How does a protein grip a surface where charged and oily groups lie side by side? This site on proteasome assembly chaperone 4, from Glomeromycetes, is largely helical and mixes lysines, glutamines and a glutamate with phenylalanines and a methionine. A binder must cover nonpolar surface while compensating any polar group it takes away from water. Ours is a nanobody, with binding loops CDR1, CDR2 and CDR3.

Target: MPSEPTTPLCKVYNSTHLFINQKVLFQITTFEDSAFIWVGVAENEVLGNLAVAMPPISSRNNNNNIKASATTILTKDLTETSKQFGQKLATKFKKQFFVSFNLPSNADQMMFSFAEKKVISMINEIWIP

Starting nanobody: QVQLVESGGSLVQPGGSLRLSCAASGRIDDTYSIGWFRQAPGKEREFVAAIQLLDGSTNYADSAKGRFTLSRDNTKNTVYLQMNSLKPDDTAVYYCAATDSLFGLNLEEFYDYWGQGTQVTVSS

In silico complex, binder last:
């Protein structure tokens, strides 16, 4: 039986952005219904935290409290940033996310928000119909 | 677009209570947060309280803790600010605002959408 050519199942997207004087590195690896999100800083590229979030399950219950579940797989600190971000992404995009959010220990709210906005912008460019 | 409309501002006596409402329309979903800010005459706008719609968690300015309570009706796109034990220093225009950021919820520059404000006056 002849078959149609298939689209690649895995794609890697990279970007680099400056926050003040710090290069922040972004890598998004997409699969059919999921993505792996890695964020780090130049000259200290680590994979120290990892969380997984599952999309919300469709329900006959019209309850606005239904949201994505998330759990931490690896942590080098006590922050829950990767878990919280994963839960938000899975809720917003209705897909599975693995999130590894590795900003410096002295990062402030502005740096975290910068990184969050860049990831969401990249996802929107990747998955815009 | 997102539109926010505040209501419930009025004149109230010291020690009184007032409930403000923030009705949201447009593309607000559970990944957004709703914040309340206030601006007294001649002063800079200051943070009052915020609620993350995703998990219901709340954050309050020190001046609001113990007196103000945020809540959301899960069946409506409306957030409520219950203000108890009101003082003359609470007199201000109260604004609701919305952001899709997880961070900086007490910082007005992180909010993209703003209501027109509702006047609260605490006076005898």
């Amino acid at each position: 039986m002849p078959s149609e050519p298939t689209t690649p199942l895995c794609k890697v997207y990279n970007s680099t952005h400056l926050f003040i004087n710090q290069k922040v590195l972004f890598q998004i690896t997409t699969f059919e219904d999921s993505a792996f999100i890695w964020v780090g800083v130049a000259e200290n590229e680590v994979l120290g935290n990892l969380a997984v979030a599952m999309p919300p399950i469709s329900s006959r219950n019209n309850n606005n409290n239904i949201k994505a579940s998330a759990t931490t797989i690896l942590t080098k600190d006590l922050t829950e940033t990767s878990k919280q971000f994963g839960q938000k992404l899975a809720t917003k995009f209705k897909k599975q996310f693995f999130v590894s959010f590795n900003l410096p220990s002295n990062a402030d709210q502005m740096m975290f928000s910068f990184a969050e906005k860049k990831v969401i912008s990249m996802i929107n460019e990747i998955w815009i119909p | 677009q997102v539109q926010l409309v505040e209501s419930g501002g009025s004149l109230v006596q010291p020690g009184g209570s007032l409930r403000l409402s923030c009705a949201a329309s447009g593309r607000i979903d559970d990944t957004y947060s709703i914040g309340w800010f206030r601006q007294a005459p001649g002063k800079e706008r200051e943070f009052v309280a915020a609620i993350q719609l995703l998990d219901g968690s709340t954050n309050y300015a020190d001046s609001a803790k113990g007196r103000f309570t945020l809540s959301r009706d899960n069946t409506k796109n409306t957030v409520y600010l219950q203000m108890n034990s009101l003082k003359p220093d609470d007199t201000a225009v109260y604004y609701c605002a919305a952001t899709d950021s997880l961070f900086g919820l007490n910082l007005e520059e992180f909010y993209d959408y703003w209501g027109q404000g509702t006047q609260v006056t605490v006076s005898s």

Every structure and binding outcome here is computed, and none is measured. Numbering runs sequentially along each chain, with no antibody scheme. Substitutions are always in the binder, and each mutant is compared with the reference, the best design so far.

Q: F103L, in CDR3, would impair recognition of the target. True?

A: True, predicted recognition is greatly impaired. The binder's phenylalanine lies against target T81, F112, S113 and E116, whereas the leucine mutant cannot be placed reliably. Leucine is hydrophobic too, so the ring's breadth and flatness probably matter.

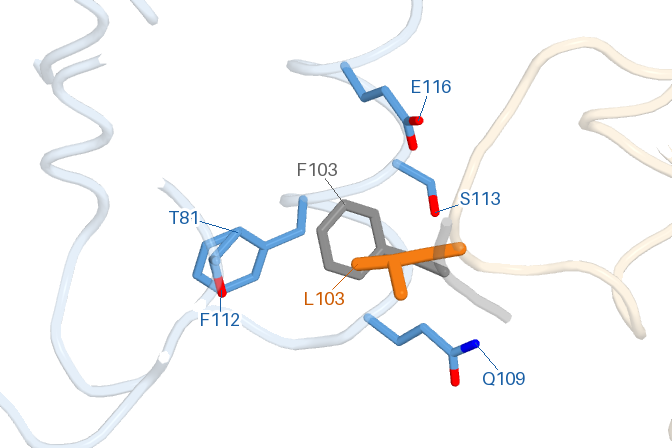
F103L beside target T81, Q109, F112, S113 and E116, with the old side chain gray, the new one orange and target residues blue. Only one of the repeated predictions is pictured each time, with dashes for its possible hydrogen bonds; the text counts only contacts that most of the models share.

Q: True or false: T31R in CDR1 with D100Q in CDR3 would outperform the reference.

A: False, it is predicted to underperform badly. Binder T31 rests against target K88, T91 and K92, and binder D100 has a backbone hydrogen bond with K88. The mutant finds no convincing placement. Adding positive charge and removing negative charge near lysines may be costly, but neither substitution is tested alone.

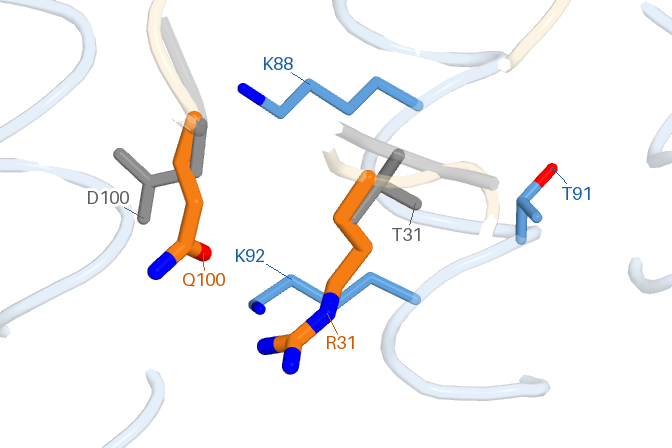
T31R and D100Q, laid onto the earlier design's pose, with target K88, T91 and K92.

Q: Could you say whether D30V, in CDR1, is favourable for binding?

A: Yes, it is predicted to be favourable. The aspartate has no steady partner, while valine brushes target N64, I66 and T91. A small nonpolar group may suit this edge better than a carboxylate, though such light contact explains little. D30V is carried forward.

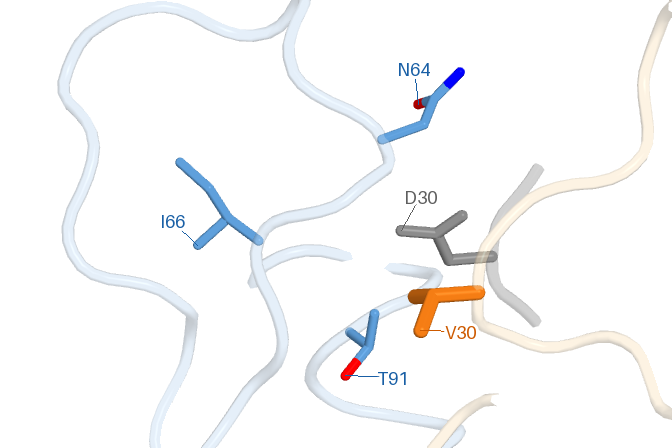
D30V beside target N64, I66 and T91.

Q: Does L102Y with F103V, both in CDR3, undermine what the reference does well?

A: Yes, modelled binding is severely undermined. Binder L102 normally nestles among target Q84, F85, K88 and E116, next to the binder's F103. Enlarging one side chain while shrinking its neighbour leaves no dependable pose, and the blame cannot be divided from this pair.

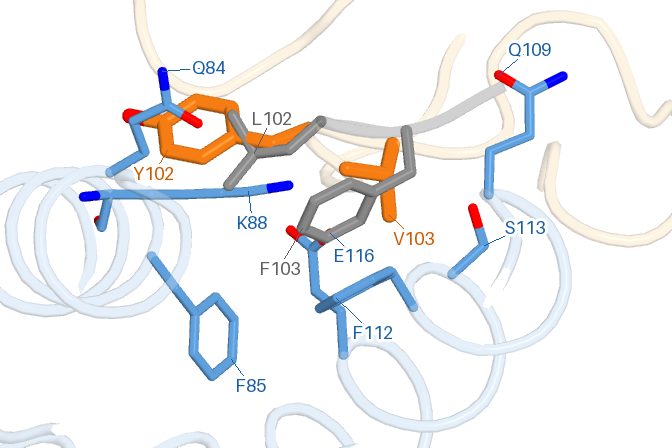
L102Y and F103V among target Q84, F85, K88, F112 and E116.

Q: V30T in CDR1 with S101Q in CDR3 would impair recognition. True?

A: Not true; predicted recognition stays about steady. Threonine, like valine, only grazes the target. Binder S101 hydrogen-bonds to target E116, whereas glutamine leans on E116 and bonds to the backbone of target S113. Binder F103 gains backbone hydrogen bonds while L102 loses some packing, so the changes may cancel. The reference stands.

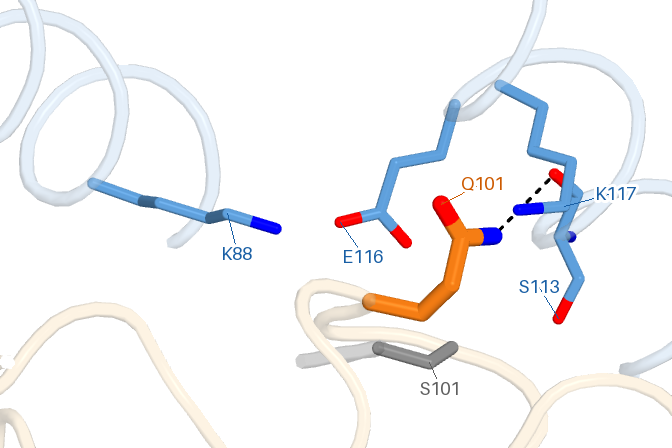
S101Q beside target K88, S113, E116 and K117.

Q: True or false: with V30 in place, F103L would outperform the reference.

A: False, predicted binding is far poorer. Leucine keeps target Q109 and F112 and makes a backbone hydrogen bond to S113, but loses T81 and E116. Binder D100 and D112 gain salt bridges to target K117, which apparently cannot make up for the ring.

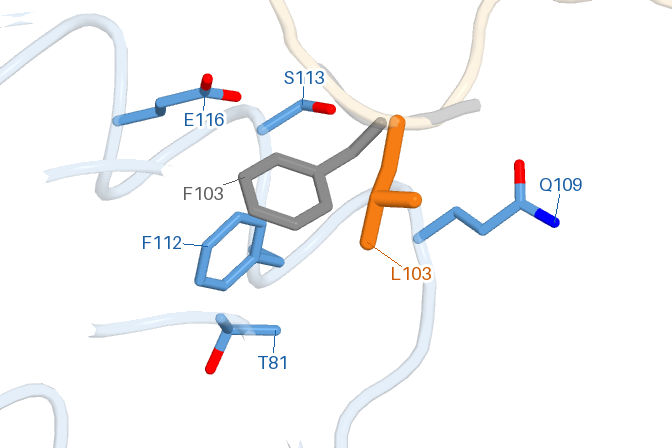
F103L beside target T81, Q109, F112, S113 and E116.

Q: Would you call L54V, in CDR2, a favourable change?

A: No, it is modelled as unfavourable. Leucine fits against target K67, Q87, K88 and T91, with a backbone hydrogen bond to K67. Valine loses that bond and merely skims K67, Q87 and T91. One carbon shorter, it probably lacks the reach.

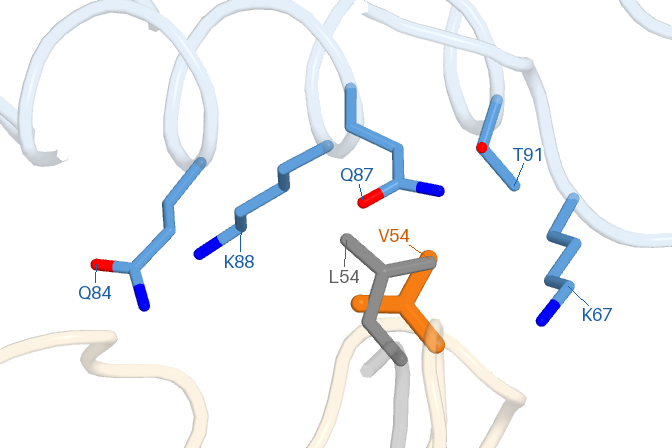
L54V beside target K67, Q84, Q87, K88 and T91.

Q: Does F103V alone undermine the reference?

A: Yes, and the predicted loss is large. The ring spans target T81, Q109, F112, S113 and E116; with valine, no trustworthy complex emerges. Shrinking this side chain is thus damaging even without L102Y.

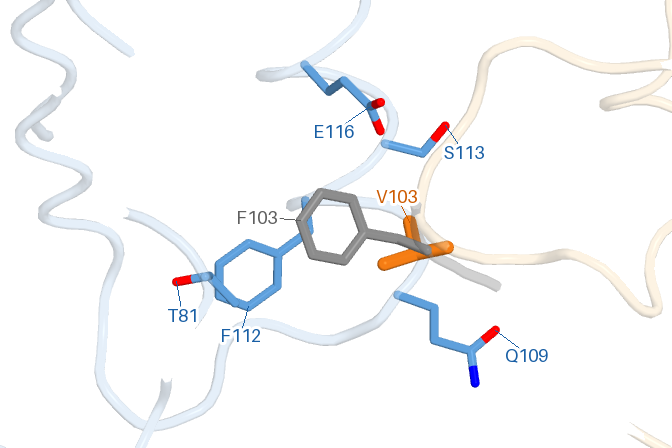
F103V beside target T81, Q109, F112, S113 and E116.

Q: T31A, in CDR1, would impair recognition. True?

A: True, computed recognition falls sharply. Threonine touches target K88 and T91, but alanine keeps only K88, and binder L54 loses its packing against target K67. Threonine's extra bulk may help seat the neighbouring loop as well as its own.

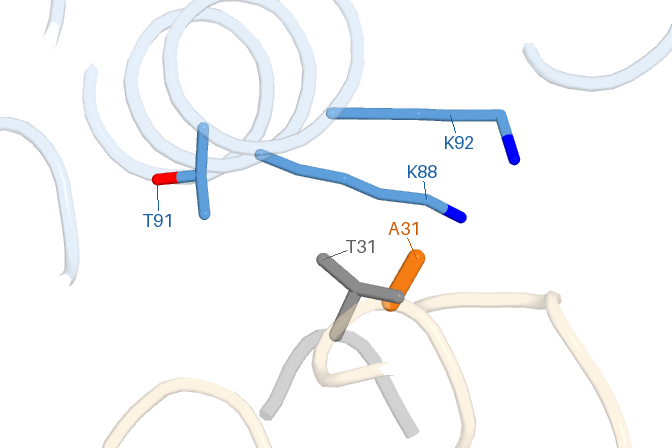
T31A beside target K88, T91 and K92.

Q: True or false: T31I with S101N would outperform the reference.

A: False, it is expected to bind far less well. Isoleucine leaves target K88 and T91 for a glancing contact with K67, and asparagine hydrogen-bonds to target K117 where serine bonds to E116. Binder L54 also loses its backbone bond to K67. Either substitution could drive this rearrangement.

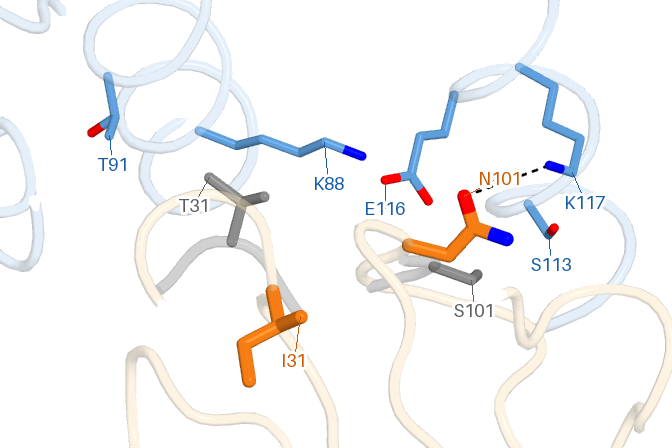
S101N and T31I with target K88, T91, S113, E116 and K117.

Q: May I ask whether L54S, in CDR2, is favourable?

A: No, the prediction is strongly unfavourable. Serine still meets target K67 but gives up the backbone bond, along with Q87, K88 and T91. New salt bridges, from binder D29 to target K92 and binder D55 to target K67, seem a poor exchange for nonpolar packing, perhaps because water competes for exposed charges.

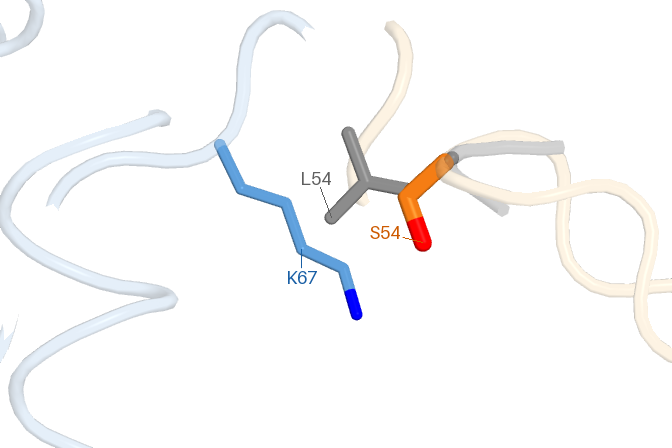
L54S beside target K67, with the old binder laid onto the new pose.

Q: Does L54I with S101L undermine what the reference does well?

A: No, it builds on it, with better predicted binding. Isoleucine keeps the backbone bond to target K67 and contact with Q87 and T91, though its packing with K67 and K88 lapses. Binder L101 trades serine's hydrogen bond for packing along target E116 and K117, plausibly on their hydrocarbon stems. Hydrogen bonds also appear from binder S57 to target Q84 and from the binder's F103 backbone to E116. Neither substitution earns sole credit, and both are carried forward.

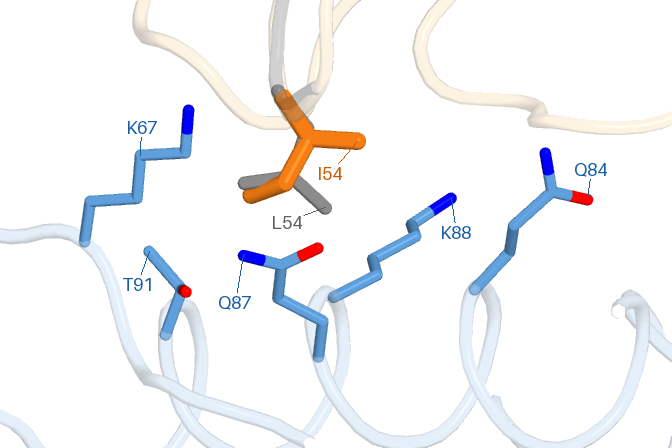
L54I beside target K67, Q84, Q87, K88 and T91.

Q: Alongside I54 and L101, F103L would impair recognition. True?

A: True, predicted recognition suffers greatly. Leucine holds target F112 and forms a backbone bond to S113, but lets go of T81 and E116. Binder G104 also loses its backbone bond to target Q109, suggesting that the ring helps position the loop.

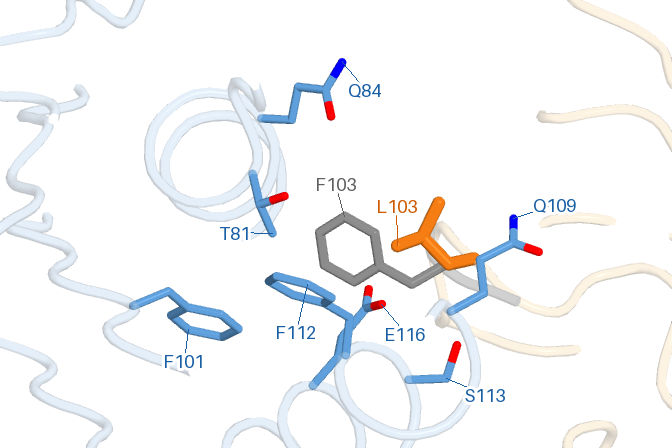
F103L among target T81, Q84, F101, Q109, F112, S113 and E116.

Q: True or false: D55S, in CDR2, would outperform the reference.

A: True, it is predicted to bind better. Aspartate lightly touches target K67, Q84 and Q87, and serine just the glutamines. Next door, binder I54 gains contact with target K88. A smaller, neutral residue may let the loop settle, although its own contacts do not explain the gain. D55S joins the reference.

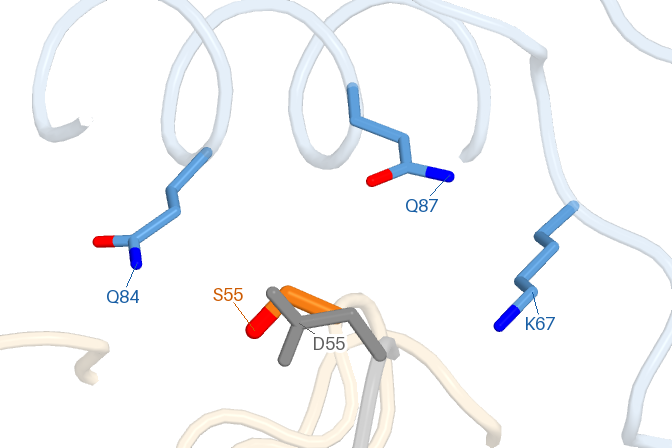
D55S beside target K67, Q84 and Q87.

Q: Could you say whether L102M with F103L is favourable?

A: No, it is computed to be very unfavourable. Methionine preserves the contacts of binder L102, but L103 retains side-chain packing only with target F112, despite backbone bonds to S113 and E116. Binder I54 also loses target K88. Earlier mutants make F103L the suspect, without clearing methionine.

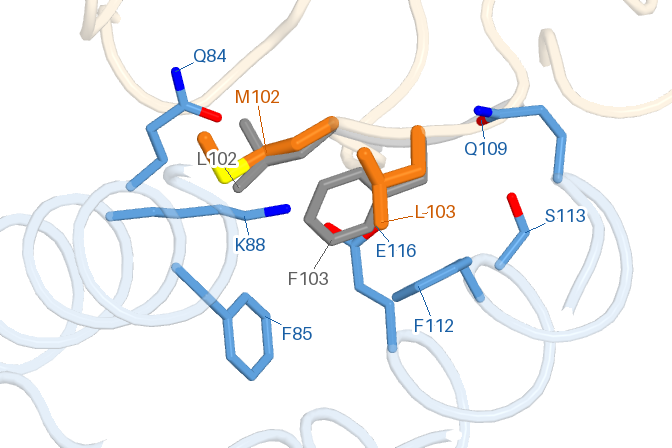
F103L and L102M among target Q84, F85, K88, F112, S113 and E116.

Q: Does G104I with F110I, both in CDR3, undermine the reference?

A: Yes, predicted binding drops steeply. Binder I104 meets target Q109, M110 and S113 but loses glycine's backbone bond to Q109. Binder I110 gives up phenylalanine's contact with S113, and binder L107 parts from target M110. The loop may need glycine's flexibility, the ring's reach, or both.

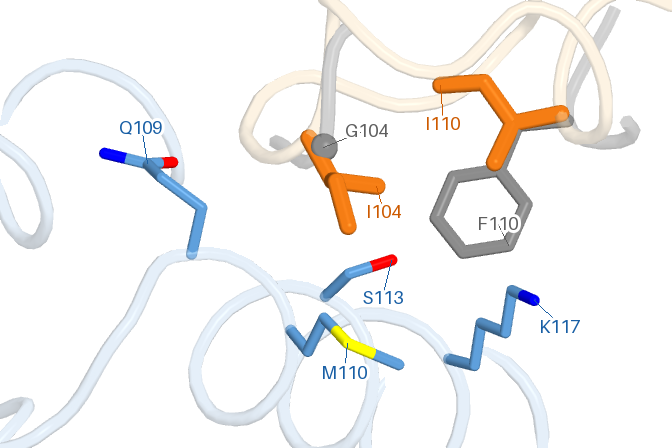
G104I and F110I with target Q109, M110, S113 and K117.

Q: L102M alone would impair recognition. True?

A: True, modelled recognition is impaired, though less than when F103L accompanies it. Both side chains contact target Q84, F85, K88 and E116, and the backbone bond to E116 survives, so these contacts do not explain the loss. Binder Q52 does lose its hydrogen bond to Q84, and flexible methionine may cost more to hold still.

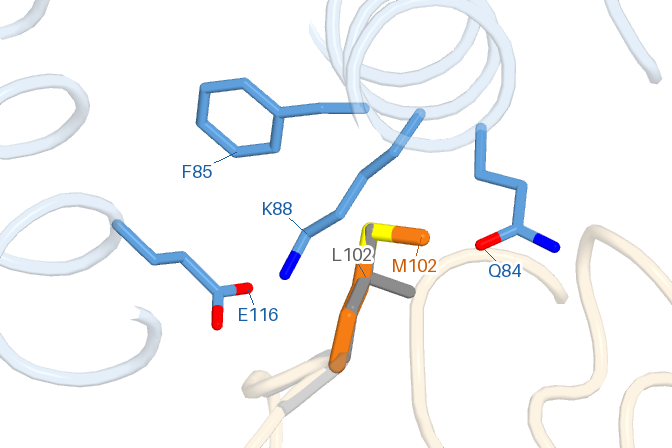
L102M beside target Q84, F85, K88 and E116.

Q: True or false: with S55 present, F103L alone would outperform the reference.

A: False, it is predicted to fall far short. Here leucine keeps target T81, F112 and E116, while packing with S113 gives way to backbone hydrogen bonds. So small a shift hardly explains the loss; presumably leucine can touch the same neighbours without filling the space as a ring does.

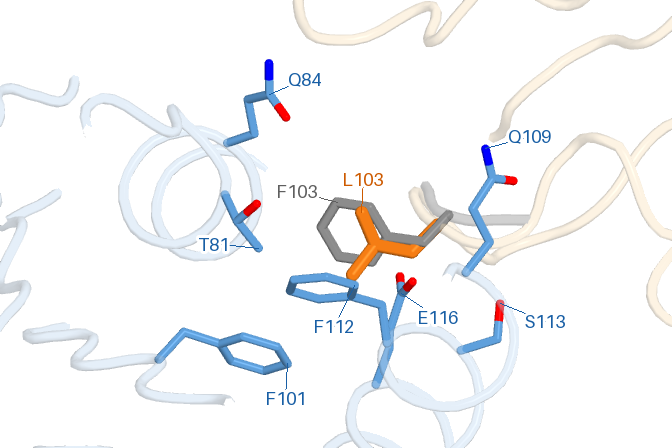
F103L among target T81, Q84, F101, Q109, F112, S113 and E116.

The best design overall carries D30V, L54I, D55S and S101L. It is predicted to bind far better than the starting nanobody, with a confidently modelled interface.

Final nanobody: QVQLVESGGSLVQPGGSLRLSCAASGRIDVTYSIGWFRQAPGKEREFVAAIQLISGSTNYADSAKGRFTLSRDNTKNTVYLQMNSLKPDDTAVYYCAATDLLFGLNLEEFYDYWGQGTQVTVSS

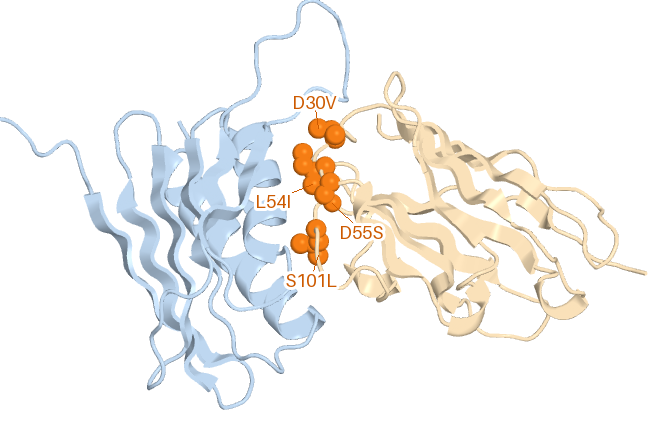
The whole final complex, with the target pale blue, the binder pale orange and side chains that differ from the start as orange spheres.

What, then, does this target want? In the binder's CDR3, the predictions favour phenylalanine at 103, against target T81, F112, S113 and E116, and leucine at 102, against target Q84, F85, K88 and E116. Leucine at binder 101 fits along target E116 and K117, though its benefit is seen only together with L54I. Binder D100 and G104 supply backbone hydrogen bonds and, like F110, are replaced only in paired mutants, which fare poorly.

In the other loops, the predictions favour leucine or isoleucine at binder 54, reaching target Q87, K88 and T91 while the backbone bonds to K67, and threonine at binder 31, beside K88 and T91. At the edges, small neutral residues do better than aspartate: valine, or perhaps threonine, at binder 30, and serine at 55.

The changes to avoid in the binder are smaller aliphatic residues at 103, shorter side chains at 54 or 31, and methionine at 102. Although the site is rich in lysine, the predictions favour well-fitted nonpolar side chains supported by backbone hydrogen bonds, and new salt bridges do not rescue the mutants that lose that fit.